Target: HTH merR-type domain-containing protein, from an Omnitrophica bacterium: MNSKEEKIYKIKDIAQELGVSIQTVKNYENLGILPKAKRDEKGWRYYTQEDLIKIKALYKEEIKRI

Starting antibody Fv (H: heavy chain, L: light chain, each numbered sequentially from its first residue): VH: QVQLVQSGAEVKKPGSSVKVSCKASGGSVNLPAPSWVRQAPGQGLEWMGWIISILGRANYAQKFQGRVIITADESSNTAYMELNSLKSEDTAVYYCAKIYFYTDVDIPSLVTLVFDIWGQGTMVTVSS VL: DIVLTQTPLSLPVSLGDQASISCRSSQSSLGSGLLDNLHWYLQKPGQSPKLLIYKVSSRASGVPDRFSGSGSGTDFTLKISRVEAEDLGVYFCSQVGQGLLVTFGAGTKLELK

Structures and outcomes alike were computed, not measured: the effect of each mutation was judged by comparing how a structure prediction model scored the interfaces, and whether any of these designs really binds is unknown.

## Trial 1: H:Y100P and H:Y102R

H:Y100P and H:Y102R were tested together on the starting design, and the pair made a far poorer predicted binder. Both positions lie in CDR-H3. In the starting design, H:Tyr100 lay against target Lys64, and H:Tyr102 covered target Lys64 and Ile66. Neither replacement could be placed with confidence. Arginine probably suited this spot badly because it brings positive charge towards Lys64, but the trial cannot divide the loss between the two mutations. The starting design remained the current lead.

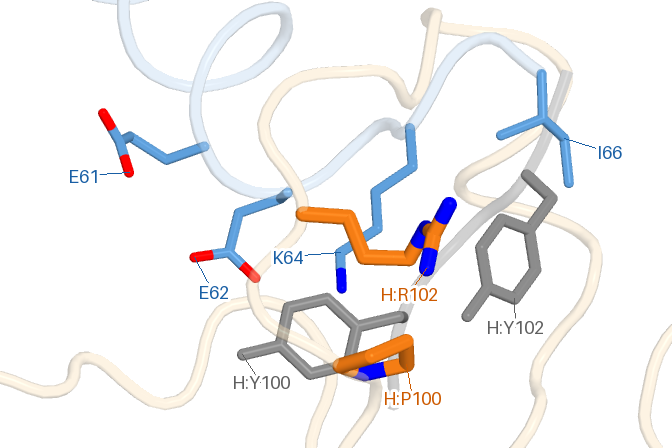
H:Y100P and H:Y102R laid onto the earlier design's pose, with the old side chains in gray, the new ones in orange and target residues Glu61, Glu62, Lys64 and Ile66 in blue. Only one of the repeated predictions is pictured each time, with dashes for its possible hydrogen bonds; a bond that most other predictions lack is treated as absent in the text.

## Trial 2: H:K98F

The mutation H:K98F, early in CDR-H3, gave a poorer predicted binder than the current lead. H:Lys98 made only marginal contact with target Glu62, a helix residue. The model did not settle on a reliable position for the phenylalanine. A likely reason is charge: lysine is positive and can complement a nearby glutamate, while phenylalanine is neutral and greasy. Lysine was kept.

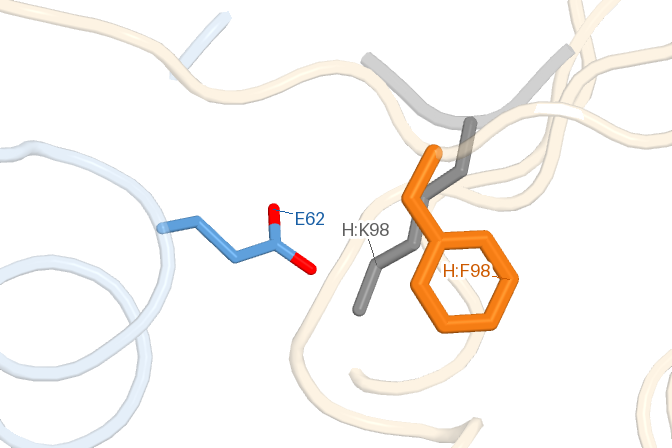
H:K98F beside target Glu62.

## Trial 3: H:I99V and H:F101I

H:I99V and H:F101I, two CDR-H3 mutations made together, lowered predicted affinity. H:Ile99 had grazed target Glu62. H:Phe101 did much more: its ring sat against target Ile33 and Ile63, and its backbone paired with that of Glu62 and Lys64. With both changes in place, neither residue had a dependable modelled position. Each new side chain is smaller than the old one, so lost hydrophobic cover is a plausible cause, though the share of each mutation is unknown. The lead did not change.

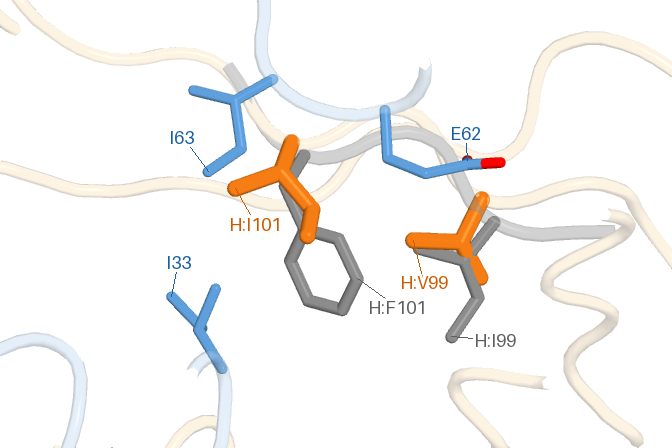
H:F101I and H:I99V near target Ile33, Glu62 and Ile63.

## Trial 4: H:P32K

With H:P32K, in CDR-H1, the design became a better predicted binder than the current lead. H:Pro32 had rested against target Glu62. H:Lys32 instead formed a salt bridge with the neighbouring Glu61. The gain probably reflects charge: this end of the target helix carries two adjacent glutamates, and proline has no charge to offer them. The design with H:Lys32 became the current lead.

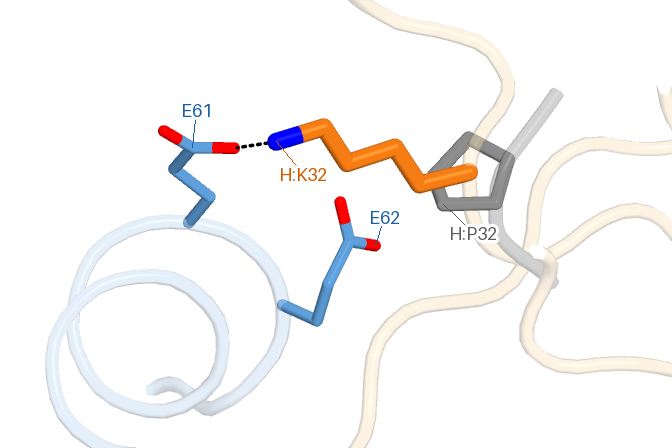
H:P32K beside target Glu61 and Glu62.

## Trial 5: H:Y102W and H:T103Y

H:Y102W and H:T103Y, neighbours in CDR-H3, were introduced together and were predicted to be badly damaging. In the current lead, H:Tyr102 covered target Lys64 and Ile66. H:Thr103 touched target Tyr28 while its backbone paired with Lys64 and Ile66 on the target strand. The model was not confident of where either new residue sat. Both replacements are bulkier, and there may have been too little room for them beside the strand. Which one did more harm cannot be told from the pair, and both were dropped.

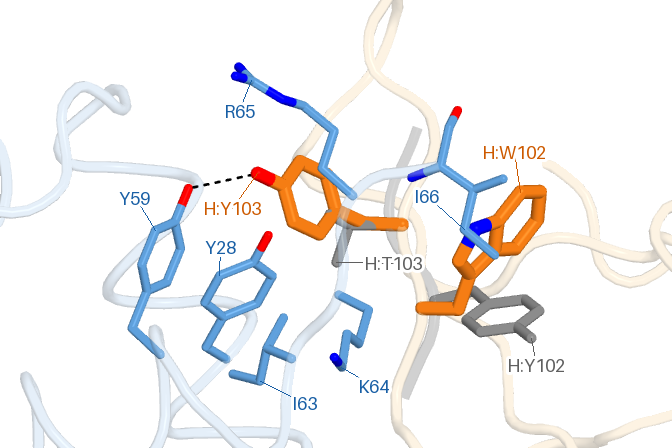
H:T103Y and H:Y102W near target Tyr28, Tyr59, Ile63, Lys64, Arg65 and Ile66.

## Trial 6: H:R57T and L:Q98S

The paired mutations H:R57T, in CDR-H2, and L:Q98S, in CDR-L3, raised predicted affinity over the current lead. H:Arg57 had only brushed target Gly32, in a loop. H:Thr57 settled against that glycine, and its side chain hydrogen-bonded to the glycine's backbone. At L:98, neither glutamine nor serine held a steady contact with the target. Threonine's small, polar side chain plausibly suits this spot, but the two mutations were never separated, so the credit stays shared. Both were carried forward in the new lead.

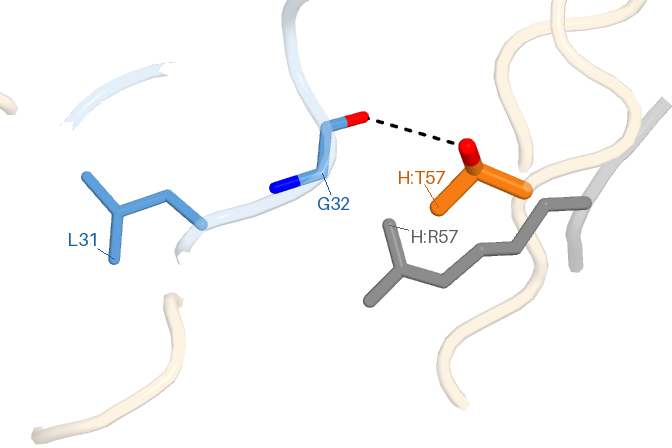
H:R57T near target Leu31 and Gly32.

## Trial 7: H:T57L and H:Y100K

H:T57L and H:Y100K, tried together, produced a far poorer predicted binder. H:Leu57 lost the hydrogen bond and the packing that H:Thr57 had made with target Gly32, and held no steady contact of its own. H:Tyr100 had been lying against target Glu62 and Lys64; H:Lys100 instead used its side chain to hydrogen-bond to the backbone of Glu61. Nearby, H:Lys32 gained contact with Glu62, while H:Leu55 lost its contact with Ile33. Leucine's inability to hydrogen-bond through its side chain may explain part of the drop, but the two effects cannot be separated. The lead stood.

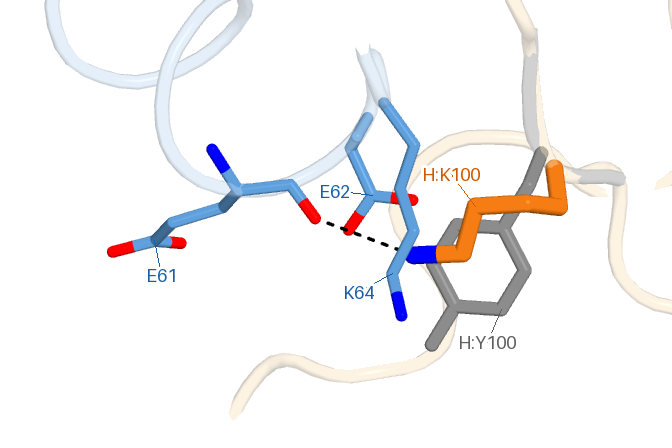
H:Y100K near target Glu61, Glu62 and Lys64.

## Trial 8: H:D104Y and H:P108I

Two further CDR-H3 mutations, H:D104Y and H:P108I, were combined, and predicted affinity fell sharply. H:Asp104 had made slight contact with target Arg65 and Ile66. H:Pro108 packed against target Val20 and Arg65, and its backbone hydrogen-bonded to Tyr28. Neither new side chain was modelled with any certainty. Replacing aspartate removed a negative charge close to a target arginine, which may have contributed, but the pair does not show which mutation mattered more. Neither was kept.

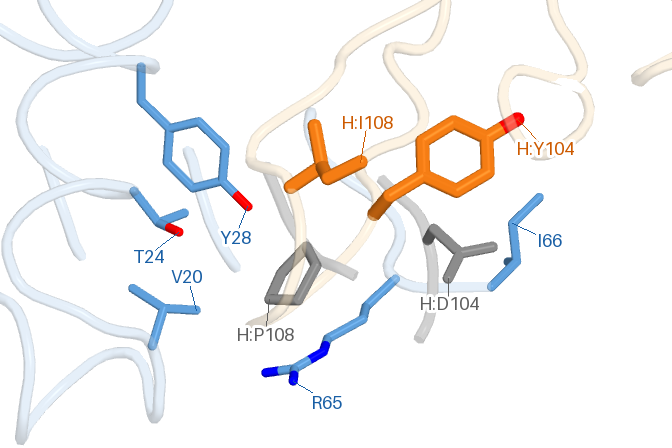
H:P108I and H:D104Y laid onto the earlier design's pose, near target Val20, Thr24, Tyr28, Arg65 and Ile66.

## Trial 9: H:F101L and L:L100I

H:F101L and L:L100I, one mutation in each chain, together gave a far poorer predicted binder than the current lead. H:Phe101 had filled a site bordered by target Ile33, Glu62 and Ile63, with its backbone paired to Glu62 and Lys64. L:Leu100, in CDR-L3, had packed against target Leu31. The poses of both replacements were uncertain. Leucine is hydrophobic but has no aromatic ring, which may matter at H:101. The isoleucine at L:100 could also have contributed, so the blame remains shared here.

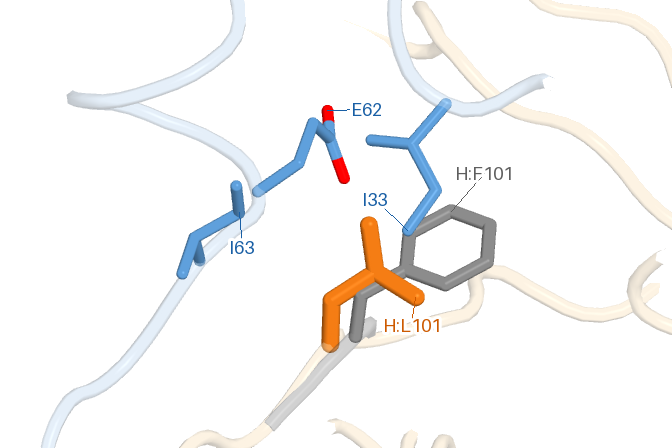
H:F101L near target Ile33, Glu62 and Ile63.

## Trial 10: H:Y102F

The single mutation H:Y102F was predicted to be strongly damaging. It removes only the tyrosine's hydroxyl group, and H:Phe102 still covered target Lys64 and Ile66, just as H:Tyr102 had. Small shifts appeared elsewhere: H:Lys32 gained contact with Glu62, H:Tyr100 lost its contact with that residue, and L:Tyr54 came away from Ile66. The hydroxyl's polarity presumably matters, but the listed contacts do not show how, nor why the loss was so large. Tyrosine stayed in the lead.

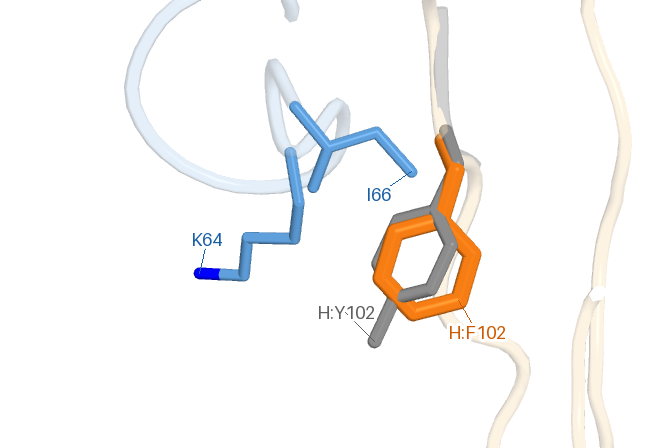
H:Y102F over target Lys64 and Ile66.

## Trial 11: L:L100D

Swapping a leucine for an aspartate in CDR-L3, L:L100D sharply decreased predicted affinity. L:Leu100 had packed against target Leu31, one hydrophobic side chain on another. L:Asp100 had no reliable modelled position. The likely reason is polarity: a charged carboxylate is a poor partner for a leucine. The current lead kept L:Leu100.

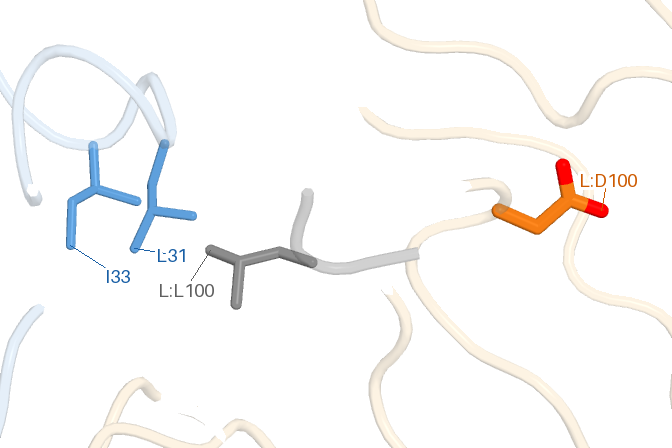
L:L100D laid onto the earlier design's pose, near target Leu31 and Ile33.

## Trial 12: H:D116E

H:D116E, late in CDR-H3, was predicted to be advantageous, giving a better predicted binder than the current lead. H:Asp116 had held no steady contact with the target. H:Glu116 formed a salt bridge with target Lys64. The two side chains carry the same negative charge, but glutamate is longer, and that extra reach is the probable reason it found the lysine. H:Glu116 joined H:Lys32, H:Thr57 and L:Ser98 in the new lead.

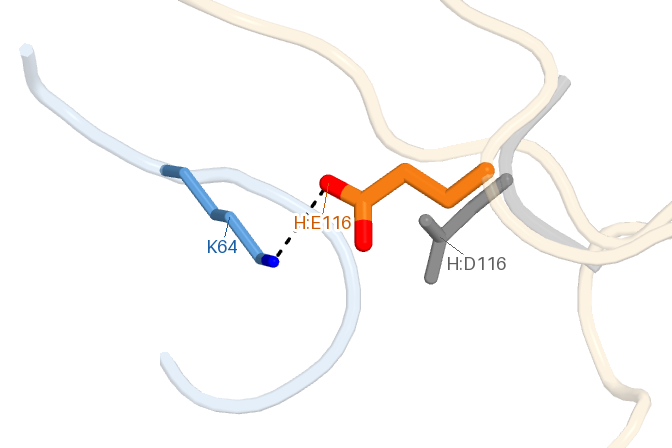
H:D116E beside target Lys64.

## Trial 13: H:I52Y

The mutation H:I52Y, in CDR-H2, yielded a poorer predicted binder. H:Ile52 packed against target Ile33 alone. H:Tyr52 kept that contact and added Leu58 and Glu62, so the contacts by themselves do not explain the decline. Tyrosine is larger and more polar than isoleucine, and one or both traits may suit this hydrophobic spot less well. Touching more of the target did not translate into a predicted gain, and isoleucine stayed.

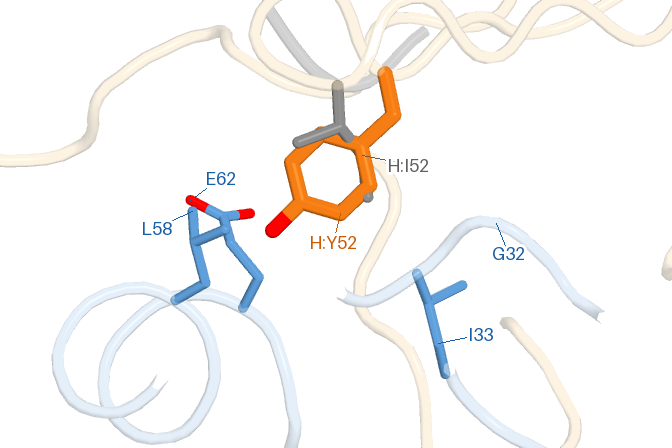
H:I52Y near target Gly32, Ile33, Leu58 and Glu62.

## Trial 14: H:F101G

H:F101G, which strips the side chain from this CDR-H3 position, made a far poorer predicted binder than the current lead. H:Phe101 had packed against target Ile33 and Glu62, and its backbone paired with Glu62 and Lys64. The model gave no trustworthy placement for H:Gly101. With no side chain, glycine cannot supply the hydrophobic cover that phenylalanine gave, which is the likeliest reason for the loss. Phenylalanine remained.

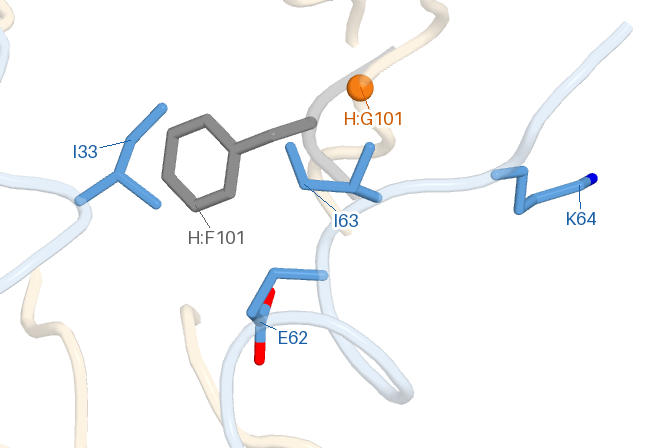
H:F101G near target Ile33, Glu62, Ile63 and Lys64.

## Trial 15: H:F101L

Tested by itself, H:F101L greatly reduced predicted affinity. Yet H:Leu101 kept the packing that H:Phe101 had made with target Ile33 and Glu62, added Ile63, and preserved the backbone pairing with Glu62 and Lys64. The contact list therefore does not account for the loss. What leucine lacks is the aromatic ring, so the ring itself may be what counts here. The lead was unchanged.

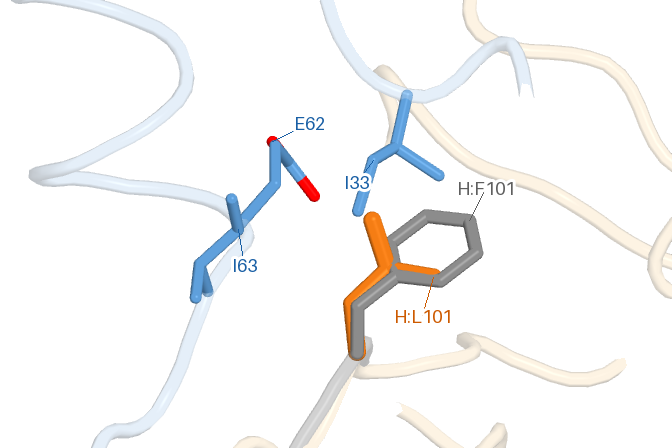
H:F101L near target Ile33, Glu62 and Ile63.

## Trial 16: H:N59K

H:N59K, in CDR-H2, was predicted to be tolerated, leaving the design about level with the current lead. H:Asn59 had barely met target Leu31. H:Lys59 used its side chain to hydrogen-bond to that leucine's backbone. The new bond brought no predicted benefit, and the contacts do not say why; perhaps a single polar contact at this spot adds little. Without an improvement, the mutation was not carried forward.

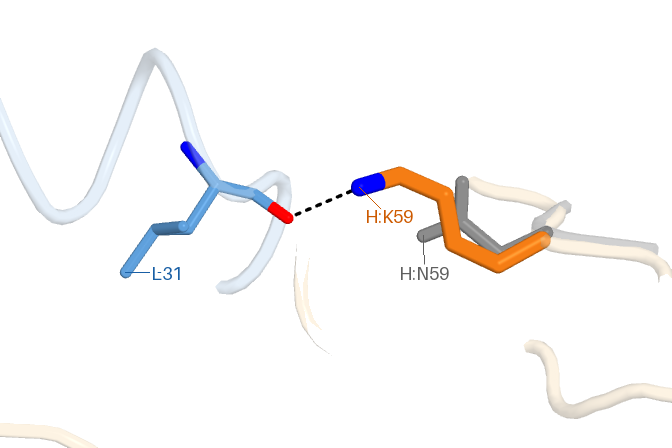
H:N59K near target Leu31.

## Trial 17: H:F101V

H:F101V was predicted to be highly damaging when set against the current lead. H:Val101 packed against target Ile33 and Ile63 but no longer against Glu62, while the backbone pairing with Glu62 and Lys64 survived. Around it, H:Ile52 gained Leu58 and L:Leu100 gained Ile33, while H:Leu55 lost Ile33. Valine is smaller than phenylalanine and has no ring, so the remaining hydrophobic contact was probably a weak substitute. H:Phe101 was retained.

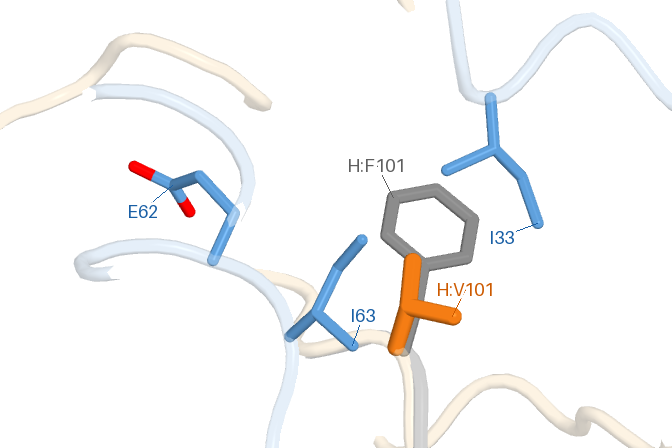
H:F101V near target Ile33, Glu62 and Ile63.

## Final design

The overall best was the design from trial 12, a far better predicted binder than the starting design. It carries H:P32K, H:R57T, L:Q98S and H:D116E.

Final Fv: VH: QVQLVQSGAEVKKPGSSVKVSCKASGGSVNLKAPSWVRQAPGQGLEWMGWIISILGTANYAQKFQGRVIITADESSNTAYMELNSLKSEDTAVYYCAKIYFYTDVDIPSLVTLVFEIWGQGTMVTVSS VL: DIVLTQTPLSLPVSLGDQASISCRSSQSSLGSGLLDNLHWYLQKPGQSPKLLIYKVSSRASGVPDRFSGSGSGTDFTLKISRVEAEDLGVYFCSQVGSGLLVTFGAGTKLELK

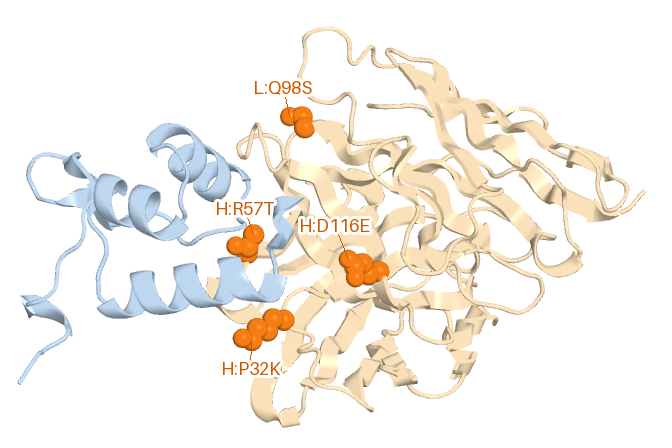
The whole final complex, with the target in pale blue, the binder in pale orange and the side chains that differ from the start as orange spheres.

## What this target wants from a binder

The predictions favor an interface carried mainly by CDR-H3, running along the target strand from Ile63 to Ile66, with support from the other loops.

At H:101, they favor phenylalanine. Leucine, valine and glycine were each far poorer alone, and isoleucine was poorer alongside H:I99V. Preserved backbone pairing did not rescue leucine or valine, so a hydrophobic side chain without a ring appears not to be enough.

At H:102, tyrosine is favored over phenylalanine, even though both cover Lys64 and Ile66. Arginine and tryptophan also appeared in far poorer designs, but only in pairs. The evidence for keeping H:Tyr100, H:Thr103, H:Asp104 and H:Pro108 is likewise from pairs, and so is weaker.

Charge should be matched to the target. Glu61 and Glu62 favor a positive side chain: lysine at H:32 helped, and replacing H:Lys98 with phenylalanine hurt. Lys64 favors a negative one that can reach it, as glutamate did at H:116 where aspartate had not.

Around Ile33 and Leu31, the predictions favor modest hydrophobic side chains: isoleucine over tyrosine at H:52, and leucine over aspartate at L:100. Beside Gly32, small, polar threonine at H:57 looks suitable, though its gain came together with L:Q98S and its replacement by leucine was tested only with H:Y100K.

The main things to avoid are losing the aromatic ring at H:101, removing the hydroxyl at H:102 and placing a negative charge against Leu31. Nor should contacts simply be counted: H:I52Y added some and was predicted to be worse, while H:N59K gained a hydrogen bond for no predicted benefit.